A helical minibinder against a helix-turn-helix regulator

The starting design was a 92-residue minibinder that laid its second and third helices against a mostly helical surface of its target, a helix-turn-helix transcriptional regulator from Streptomycetaceae. All complexes described here were computer models, and the binding outcomes were predicted from them, not measured.

Target sequence, possibly one domain of the protein: MIDVTKKHVLRLAQVRAALVSGEARQLRVAAHLSVSEVASECGVDQSTIWRWENGVRTPRGKTALIYGEIIQSLRKQAAPAAKRESA

Starting binder sequence: MASKKDYLKAAKAVRKIGKEIRKRIKSSDEKSRKKLKELLKDAKILEKQYRRAAKERPGKTKEQIAQSIYDFYSGFSSGAEGEKFVRENVLQ

Predicted complex (target, then binder):
Amino acid sequence: MIDVTKKHVLRLAQVRAALVSGEARQLRVAAHLSVSEVASECGVDQSTIWRWENGVRTPRGKTALIYGEIIQSLRKQAAPAAKRESA
Amino acid sequence: MASKKDYLKAAKAVRKIGKEIRKRIKSSDEKSRKKLKELLKDAKILEKQYRRAAKERPGKTKEQIAQSIYDFYSGFSSGAEGEKFVRENVLQ
Repeated sequence: MIDVTKKHVLRLAQVRAALVSGEARQLRVAAHLSVSEVASECGVDQSTIWRWENGVRTPRGKTALIYGEIIQSLRKQAAPAAKRESA
Repeated sequence: MASKKDYLKAAKAVRKIGKEIRKRIKSSDEKSRKKLKELLKDAKILEKQYRRAAKERPGKTKEQIAQSIYDFYSGFSSGAEGEKFVRENVLQ
């Protein structure tokens, strides 16, 4: 049987690492997304996103996993940069 | 890179935000006051972070500092107010 709990922990570790490194905030800002917009998508108050990104609170639970999925999606959009010509 | 002076300026800007939060607490109902008191604690933490950064100089740019303060302030004000605030108190 697949251990969903193990996969959850790895996803938390990944989002926590991205927050500590500053990559998460950098990706959000590069996408022109406000703290409030991301908070709405995650179902949390805007202060929660700010606290995570500033290291004031360690993210946990389902809402942190949703934030992690947003960051992962943004990471994929940012790299590699696809070059499309207009013909 | 941000100088010691830039970090101290950021701490002073956050202190101004804390003063604004205290004013809002005085004019708010019980429900709003509880959330504002939590934001005031966050402002105190952020101010302390910038005072510490002035000593350590962790290699941030003025733009990164402004973004952090903008994210905090615009969360309970507006995007327009946040942009004006960081322009006048952090980047100027």

The interface centered on the target's Trp50, which lay against binder residues Asp42, Leu46 and Phe72. Along the binder's second helix, Lys35 formed a salt bridge with target Asp45, and Asp42 formed another with target Arg51. Binder Ile45 rested on target Val56, while binder Gln49 hydrogen-bonded to the backbone of target Asn54.

Along the binder's third helix, Gln67 touched target Val29, Ser68 hydrogen-bonded to target Trp50 and Asn54, and the backbone of Gly75 bonded to target Gln46. Binder Asp71 paired with the target's Arg25 and Arg28 and leaned on its Val35, although the like charge of target Glu53 lay close by.

The first variant swapped binder Leu39 to Thr and Gln49 to His, and predicted binding was weaker. Leu39 had only grazed target Ser47, whereas Gln49 had reached the backbone of target Asn54. A shorter, stiffer histidine may have missed that hydrogen bond, but the variant had no reliable placement in which to check. The starting sequence remained the working design.

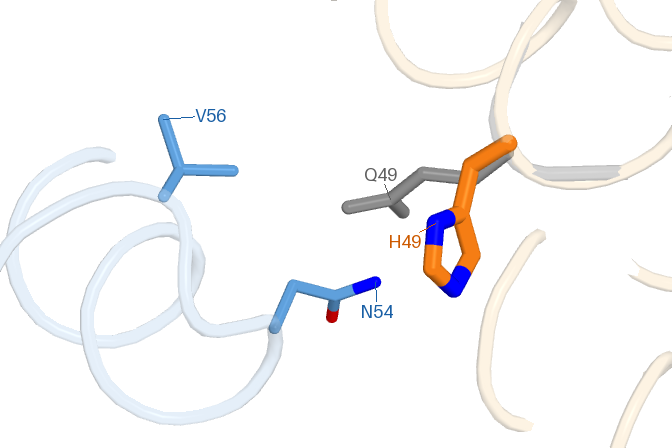
Binder Gln49 to His, overlaid on the earlier pose, with the old side chain gray, the new one orange and target Asn54 and Val56 blue. Only one of the repeated predictions is pictured each time, with dashes for its possible hydrogen bonds; the text counts only contacts that most of the models share.

Swapping binder Gln64 to Glu, Ser68 to Asn and Ser74 to Arg gave a predicted gain. Asn68 kept serine's links to target Trp50 and Asn54, bonded further to Trp50, and both lay against and hydrogen-bonded to target Arg25. Its amide can donate and accept hydrogen bonds through separate atoms, which plausibly suited this polar cluster. Binder Arg74 also acquired a backbone hydrogen bond with target Gln46, while position 64 had no steady partner before or after. No swap could be credited alone, and all three entered the working design.

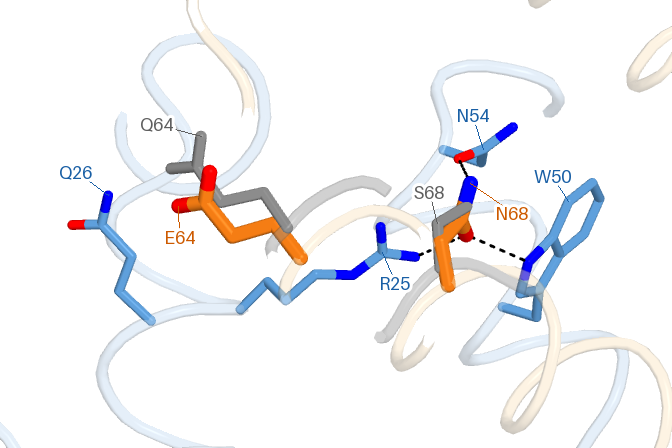
Binder Ser68 to Asn and Gln64 to Glu, with target Arg25, Gln26, Trp50 and Asn54.

Binder Ile45 to Thr with Asn68 to His produced a large predicted loss. The variant found no dependable position on the target. Threonine offered less hydrocarbon to cover target Val56, and a histidine ring may have fitted poorly where the small amide had bonded to target Arg25, Trp50 and Asn54. Neither swap was kept.

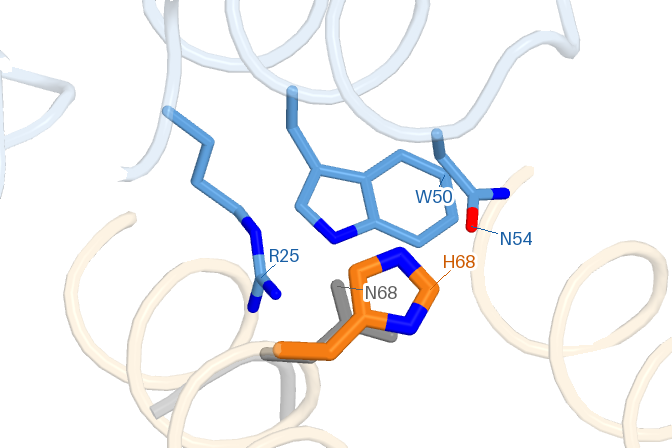
Binder Asn68 to His beside target Arg25, Trp50 and Asn54.

The next variant combined binder Asp42 to Glu, Asn68 to Gln and Arg74 to Glu, and was predicted to be strongly deleterious. Its binding geometry was uncertain. The first two swaps preserved their functional groups but added a methylene, possibly displacing the salt bridge to target Arg51 and the hydrogen bonds around target Trp50. The third reversed a charge beside target Gln46, so length was not the only suspect.

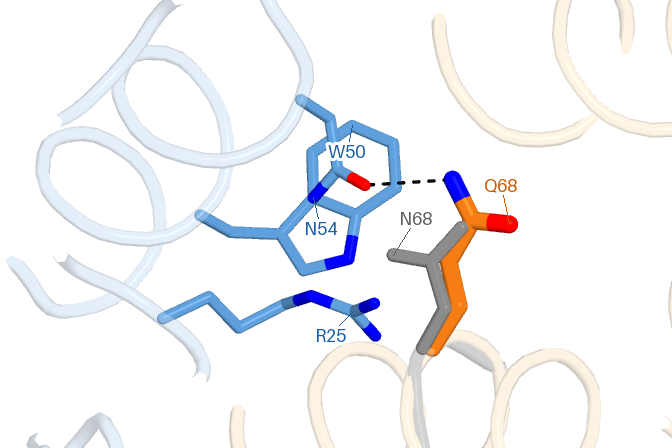
Binder Asn68 to Gln among target Arg25, Trp50 and Asn54.

With binder Glu38 to Tyr, Asp71 to Arg and Arg74 to Tyr, predicted binding was much weaker. In the working design, Glu38 had formed a salt bridge with target Arg51, and Asp71 with target Arg28. Both acids disappeared, and the new Arg71 would probably have been repelled by the target's arginines. No trustworthy complex emerged to show this or the fit of the tyrosines.

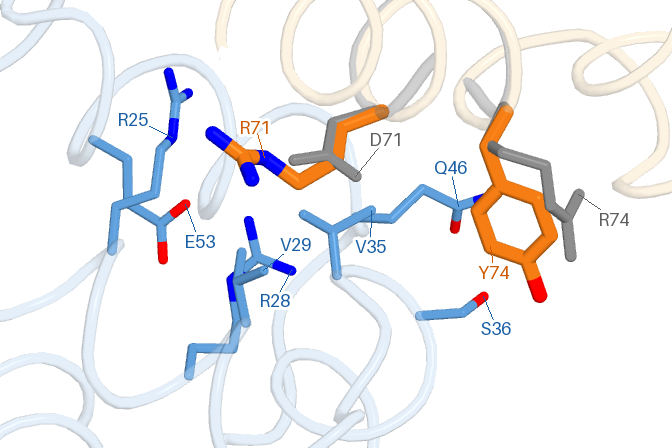
Binder Asp71 to Arg and Arg74 to Tyr on the earlier pose, near target Arg25, Arg28, Val35, Gln46 and Glu53.

A large predicted loss followed the binder swaps Leu46 to Gly and Phe72 to Leu. Both original side chains had pressed against target Trp50. Glycine removed one entirely and tends to loosen helices, while leucine replaced a broad aromatic face with a smaller surface. Poorer coverage of the tryptophan was a likely cause, though the new contacts could not be established.

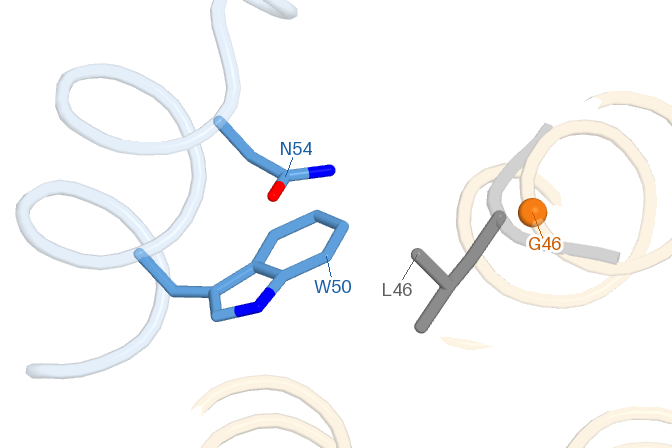
Binder Leu46 to Gly on the earlier pose, with target Trp50 and Asn54.

Binder Asp42 to Pro and Asn68 to Arg were together predicted to be highly deleterious. Proline could not keep the salt bridge to target Arg51 and, lacking a backbone NH, may have distorted the second helix. Arginine would have brought a long, positive side chain close to target Arg25. The model offered no convincing arrangement for this variant.

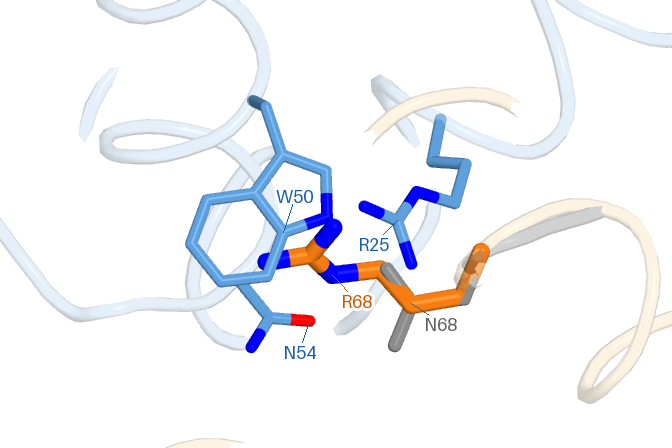
Binder Asn68 to Arg on the earlier pose, beside target Arg25, Trp50 and Asn54.

Predicted binding fell sharply with binder Glu38 to Asp, Asp42 to Gln and Asn68 to Glu. Of the acids facing target Arg51, one was shortened and the other neutralized. Glutamate at binder position 68 might seem a good partner for target Arg25, but it was longer than asparagine and lacked its side-chain hydrogen-bond donor. With the complex unresolved, any of these changes could have mattered.

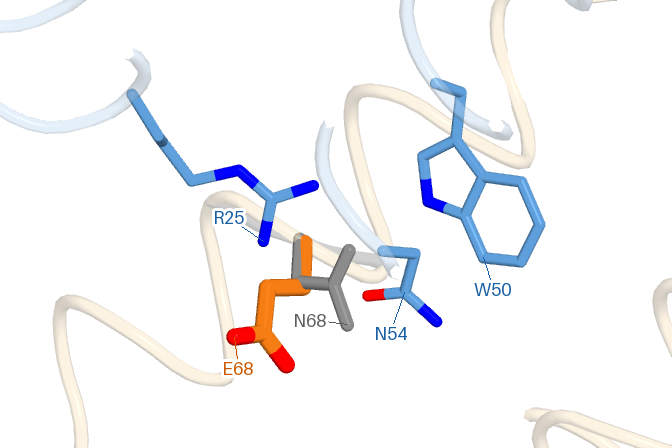
Binder Asn68 to Glu on the earlier pose, with target Arg25, Trp50 and Asn54.

Another variant changed binder Asp42 to Leu and Leu46 to Tyr, for a large predicted loss. Both positions had bordered target Trp50, yet adding hydrocarbon and an aromatic ring there yielded no well-defined complex. Leucine gave up the charge pairing with target Arg51, and tyrosine may have been too bulky for the space beside the indole ring.

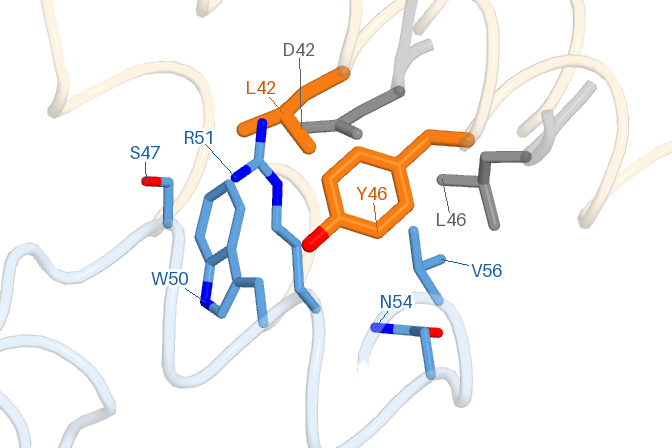
Binder Asp42 to Leu and Leu46 to Tyr, with target Ser47, Trp50, Arg51, Asn54 and Val56.

The combination of binder Glu38 to Asp, Glu64 to Ser and Asp71 to Trp made predicted binding far weaker. Glu64 had no steady contact to lose, but the shorter acid at 38 may have reached target Arg51 less easily. Tryptophan at 71 removed the like charge near target Glu53 at the price of the salt bridge to target Arg28. That was probably a poor trade, although the ring's placement remained unclear.

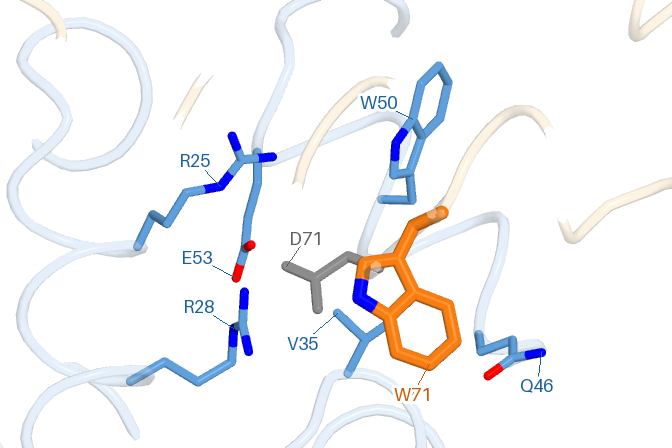
Binder Asp71 to Trp near target Arg25, Arg28, Val35 and Glu53.

Binder Glu38 to Trp, Leu39 to Tyr and Asn68 to Leu were predicted to be severely deleterious as a set. Leucine is close to asparagine in shape, but its side chain could not hydrogen-bond to target Arg25, Trp50 or Asn54. The aromatic swaps meanwhile removed an acid and added bulk near target Arg51. Either effect could explain why the variant did not dock reliably.

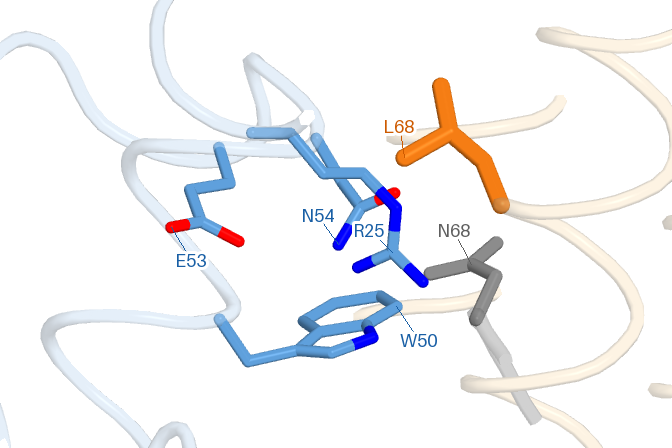
Binder Asn68 to Leu with target Arg25, Trp50, Glu53 and Asn54.

Changing binder Asp42 to Met, Leu46 to Pro and Phe72 to Met brought a large predicted loss. The original residues had all helped cradle target Trp50, and no clear interface survived their replacement. Flexible methionines supplied neither a charge for target Arg51 nor a rigid aromatic surface, and proline may have bent the supporting helix.

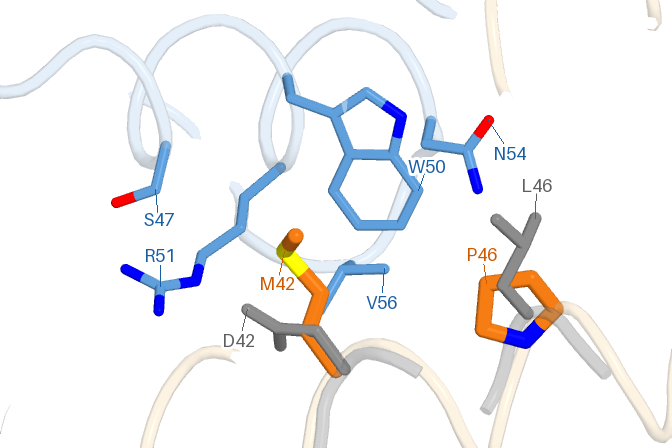
Binder Asp42 to Met and Leu46 to Pro on the earlier pose, near target Trp50 and Arg51.

For binder Gln49 to Lys, Asn68 to Tyr and Asp71 to Trp, predicted binding was much weaker. Gln49 only brushed target Asn54 in the working design, so the other positions seemed to have more to lose. Large rings there would have disrupted the hydrogen bonds around target Trp50 and removed the acid facing target Arg28. Where those rings settled could not be determined.

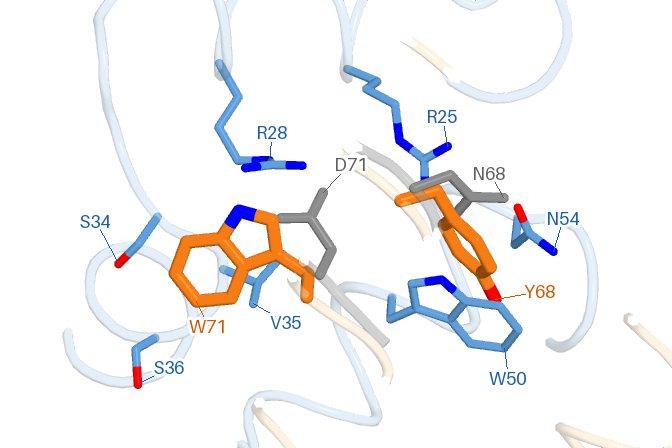
Binder Asn68 to Tyr and Asp71 to Trp on the earlier pose, near target Arg25, Arg28, Val35, Trp50 and Asn54.

Binder Glu30 to Gly with Gly75 to Leu produced a large predicted gain. Gly75 had made only glancing contact with target Gln46, whereas leucine nestled against target Gln46, Ser47 and Trp50, plausibly filling empty space beside the indole. Elsewhere, binder Gln49 regained its bond to the backbone of target Asn54, and binder Gln67 met target Arg25, which lost its hydrogen bond with binder Asn68. Position 30 lay in a binder loop with no steady target contact either way, making leucine the likelier cause, though it was not tested alone. Both swaps joined the working design.

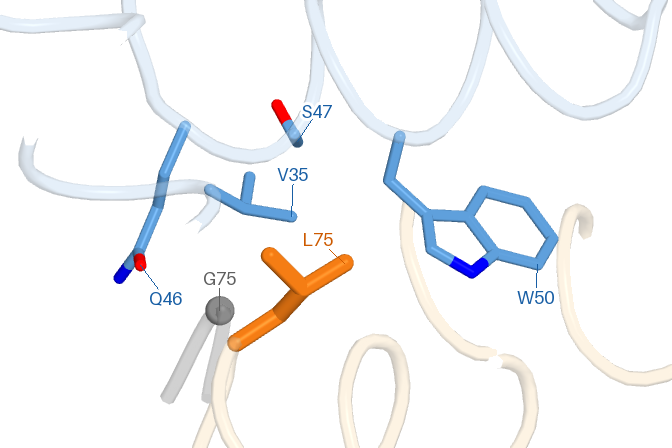
Binder Gly75 to Leu with target Val35, Gln46, Ser47 and Trp50.

Against this working design, binder Leu46 to Ser, Glu64 to Val and Leu75 to Val were predicted to be strongly deleterious. Both leucines had touched target Trp50, and Glu64 had by then formed a backbone hydrogen bond with target Arg25. The smaller replacements at 46 and 75 probably uncovered the tryptophan, and beta-branched valines tend to suit helices poorly. No credible bound arrangement was found.

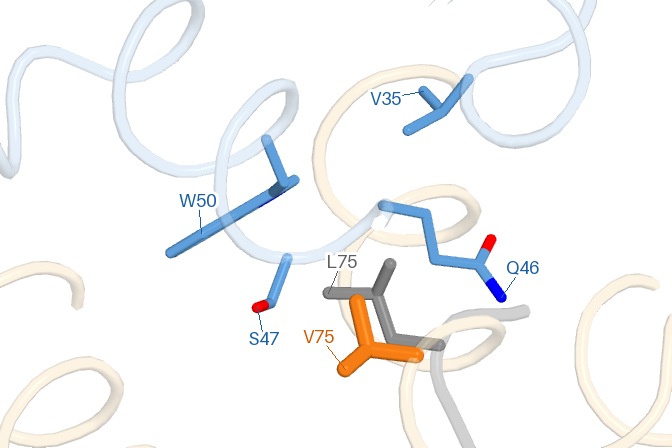
Binder Leu75 to Val beside target Val35, Gln46, Ser47 and Trp50.

Swapping binder Arg74 to Phe and Leu75 to Lys led to a large predicted loss. Arg74 had only skimmed target Gln46, while Leu75 had fitted against target Gln46, Ser47 and Trp50. Burying a lysine charge there would be costly, which made it the more plausible culprit, but the uncertain complex left a role for phenylalanine open.

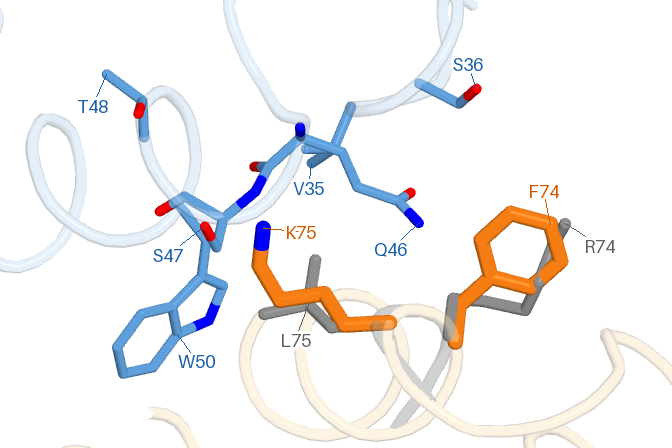
Binder Arg74 to Phe and Leu75 to Lys on the earlier pose, near target Gln46, Ser47 and Trp50.

With binder Asp42 to Gln and Asp71 to Val, predicted binding was far weaker. The aspartates had paired with target Arg51 and Arg28, respectively. Valine might have suited the neighboring target Val35, but neither replacement could form a salt bridge. The variant could not be placed securely, consistent with each helix losing a charged anchor, and it was not kept.

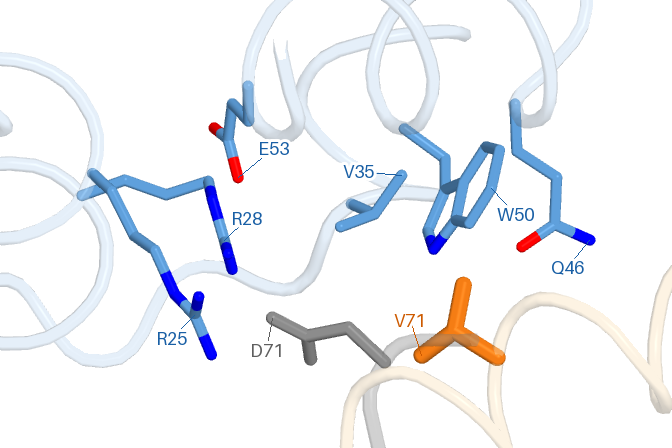
Binder Asp71 to Val near target Arg25, Arg28, Val35 and Glu53.

The best design overall carried Glu30 to Gly, Gln64 to Glu, Ser68 to Asn, Ser74 to Arg and Gly75 to Leu. Its predicted binding was far stronger than that of the starting design, and its interface was modeled with confidence.

Final binder sequence: MASKKDYLKAAKAVRKIGKEIRKRIKSSDGKSRKKLKELLKDAKILEKQYRRAAKERPGKTKEEIAQNIYDFYRLFSSGAEGEKFVRENVLQ

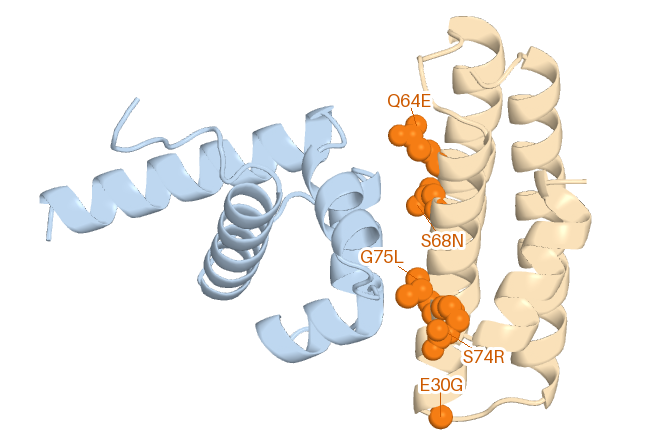
The whole final complex, with the target pale blue, the binder pale orange and side chains that differ from the start as orange spheres.

Taken together, the predictions favored a binder that surrounded target Trp50 with well-fitted nonpolar side chains: leucine at 46, phenylalanine at 72 and leucine at 75. Around that core they favored short acids at binder positions 42 and 71, facing target Arg51 and Arg28, and a compact polar residue at 68, preferably asparagine, bonding to target Trp50 and Asn54. At the edges, binder Ile45 covered target Val56, binder Gln49 reached the backbone of target Asn54, and binder Gln67 lay against target Arg25 and Val29.

The predictions disfavored variants that removed either aspartate, put long, bulky or nonpolar residues at 68, shrank or charged the nonpolar side chains around target Trp50, or introduced proline or glycine into the second helix. Because every variant carried several swaps, these preferences were inferred from combinations and remained less certain for any single position.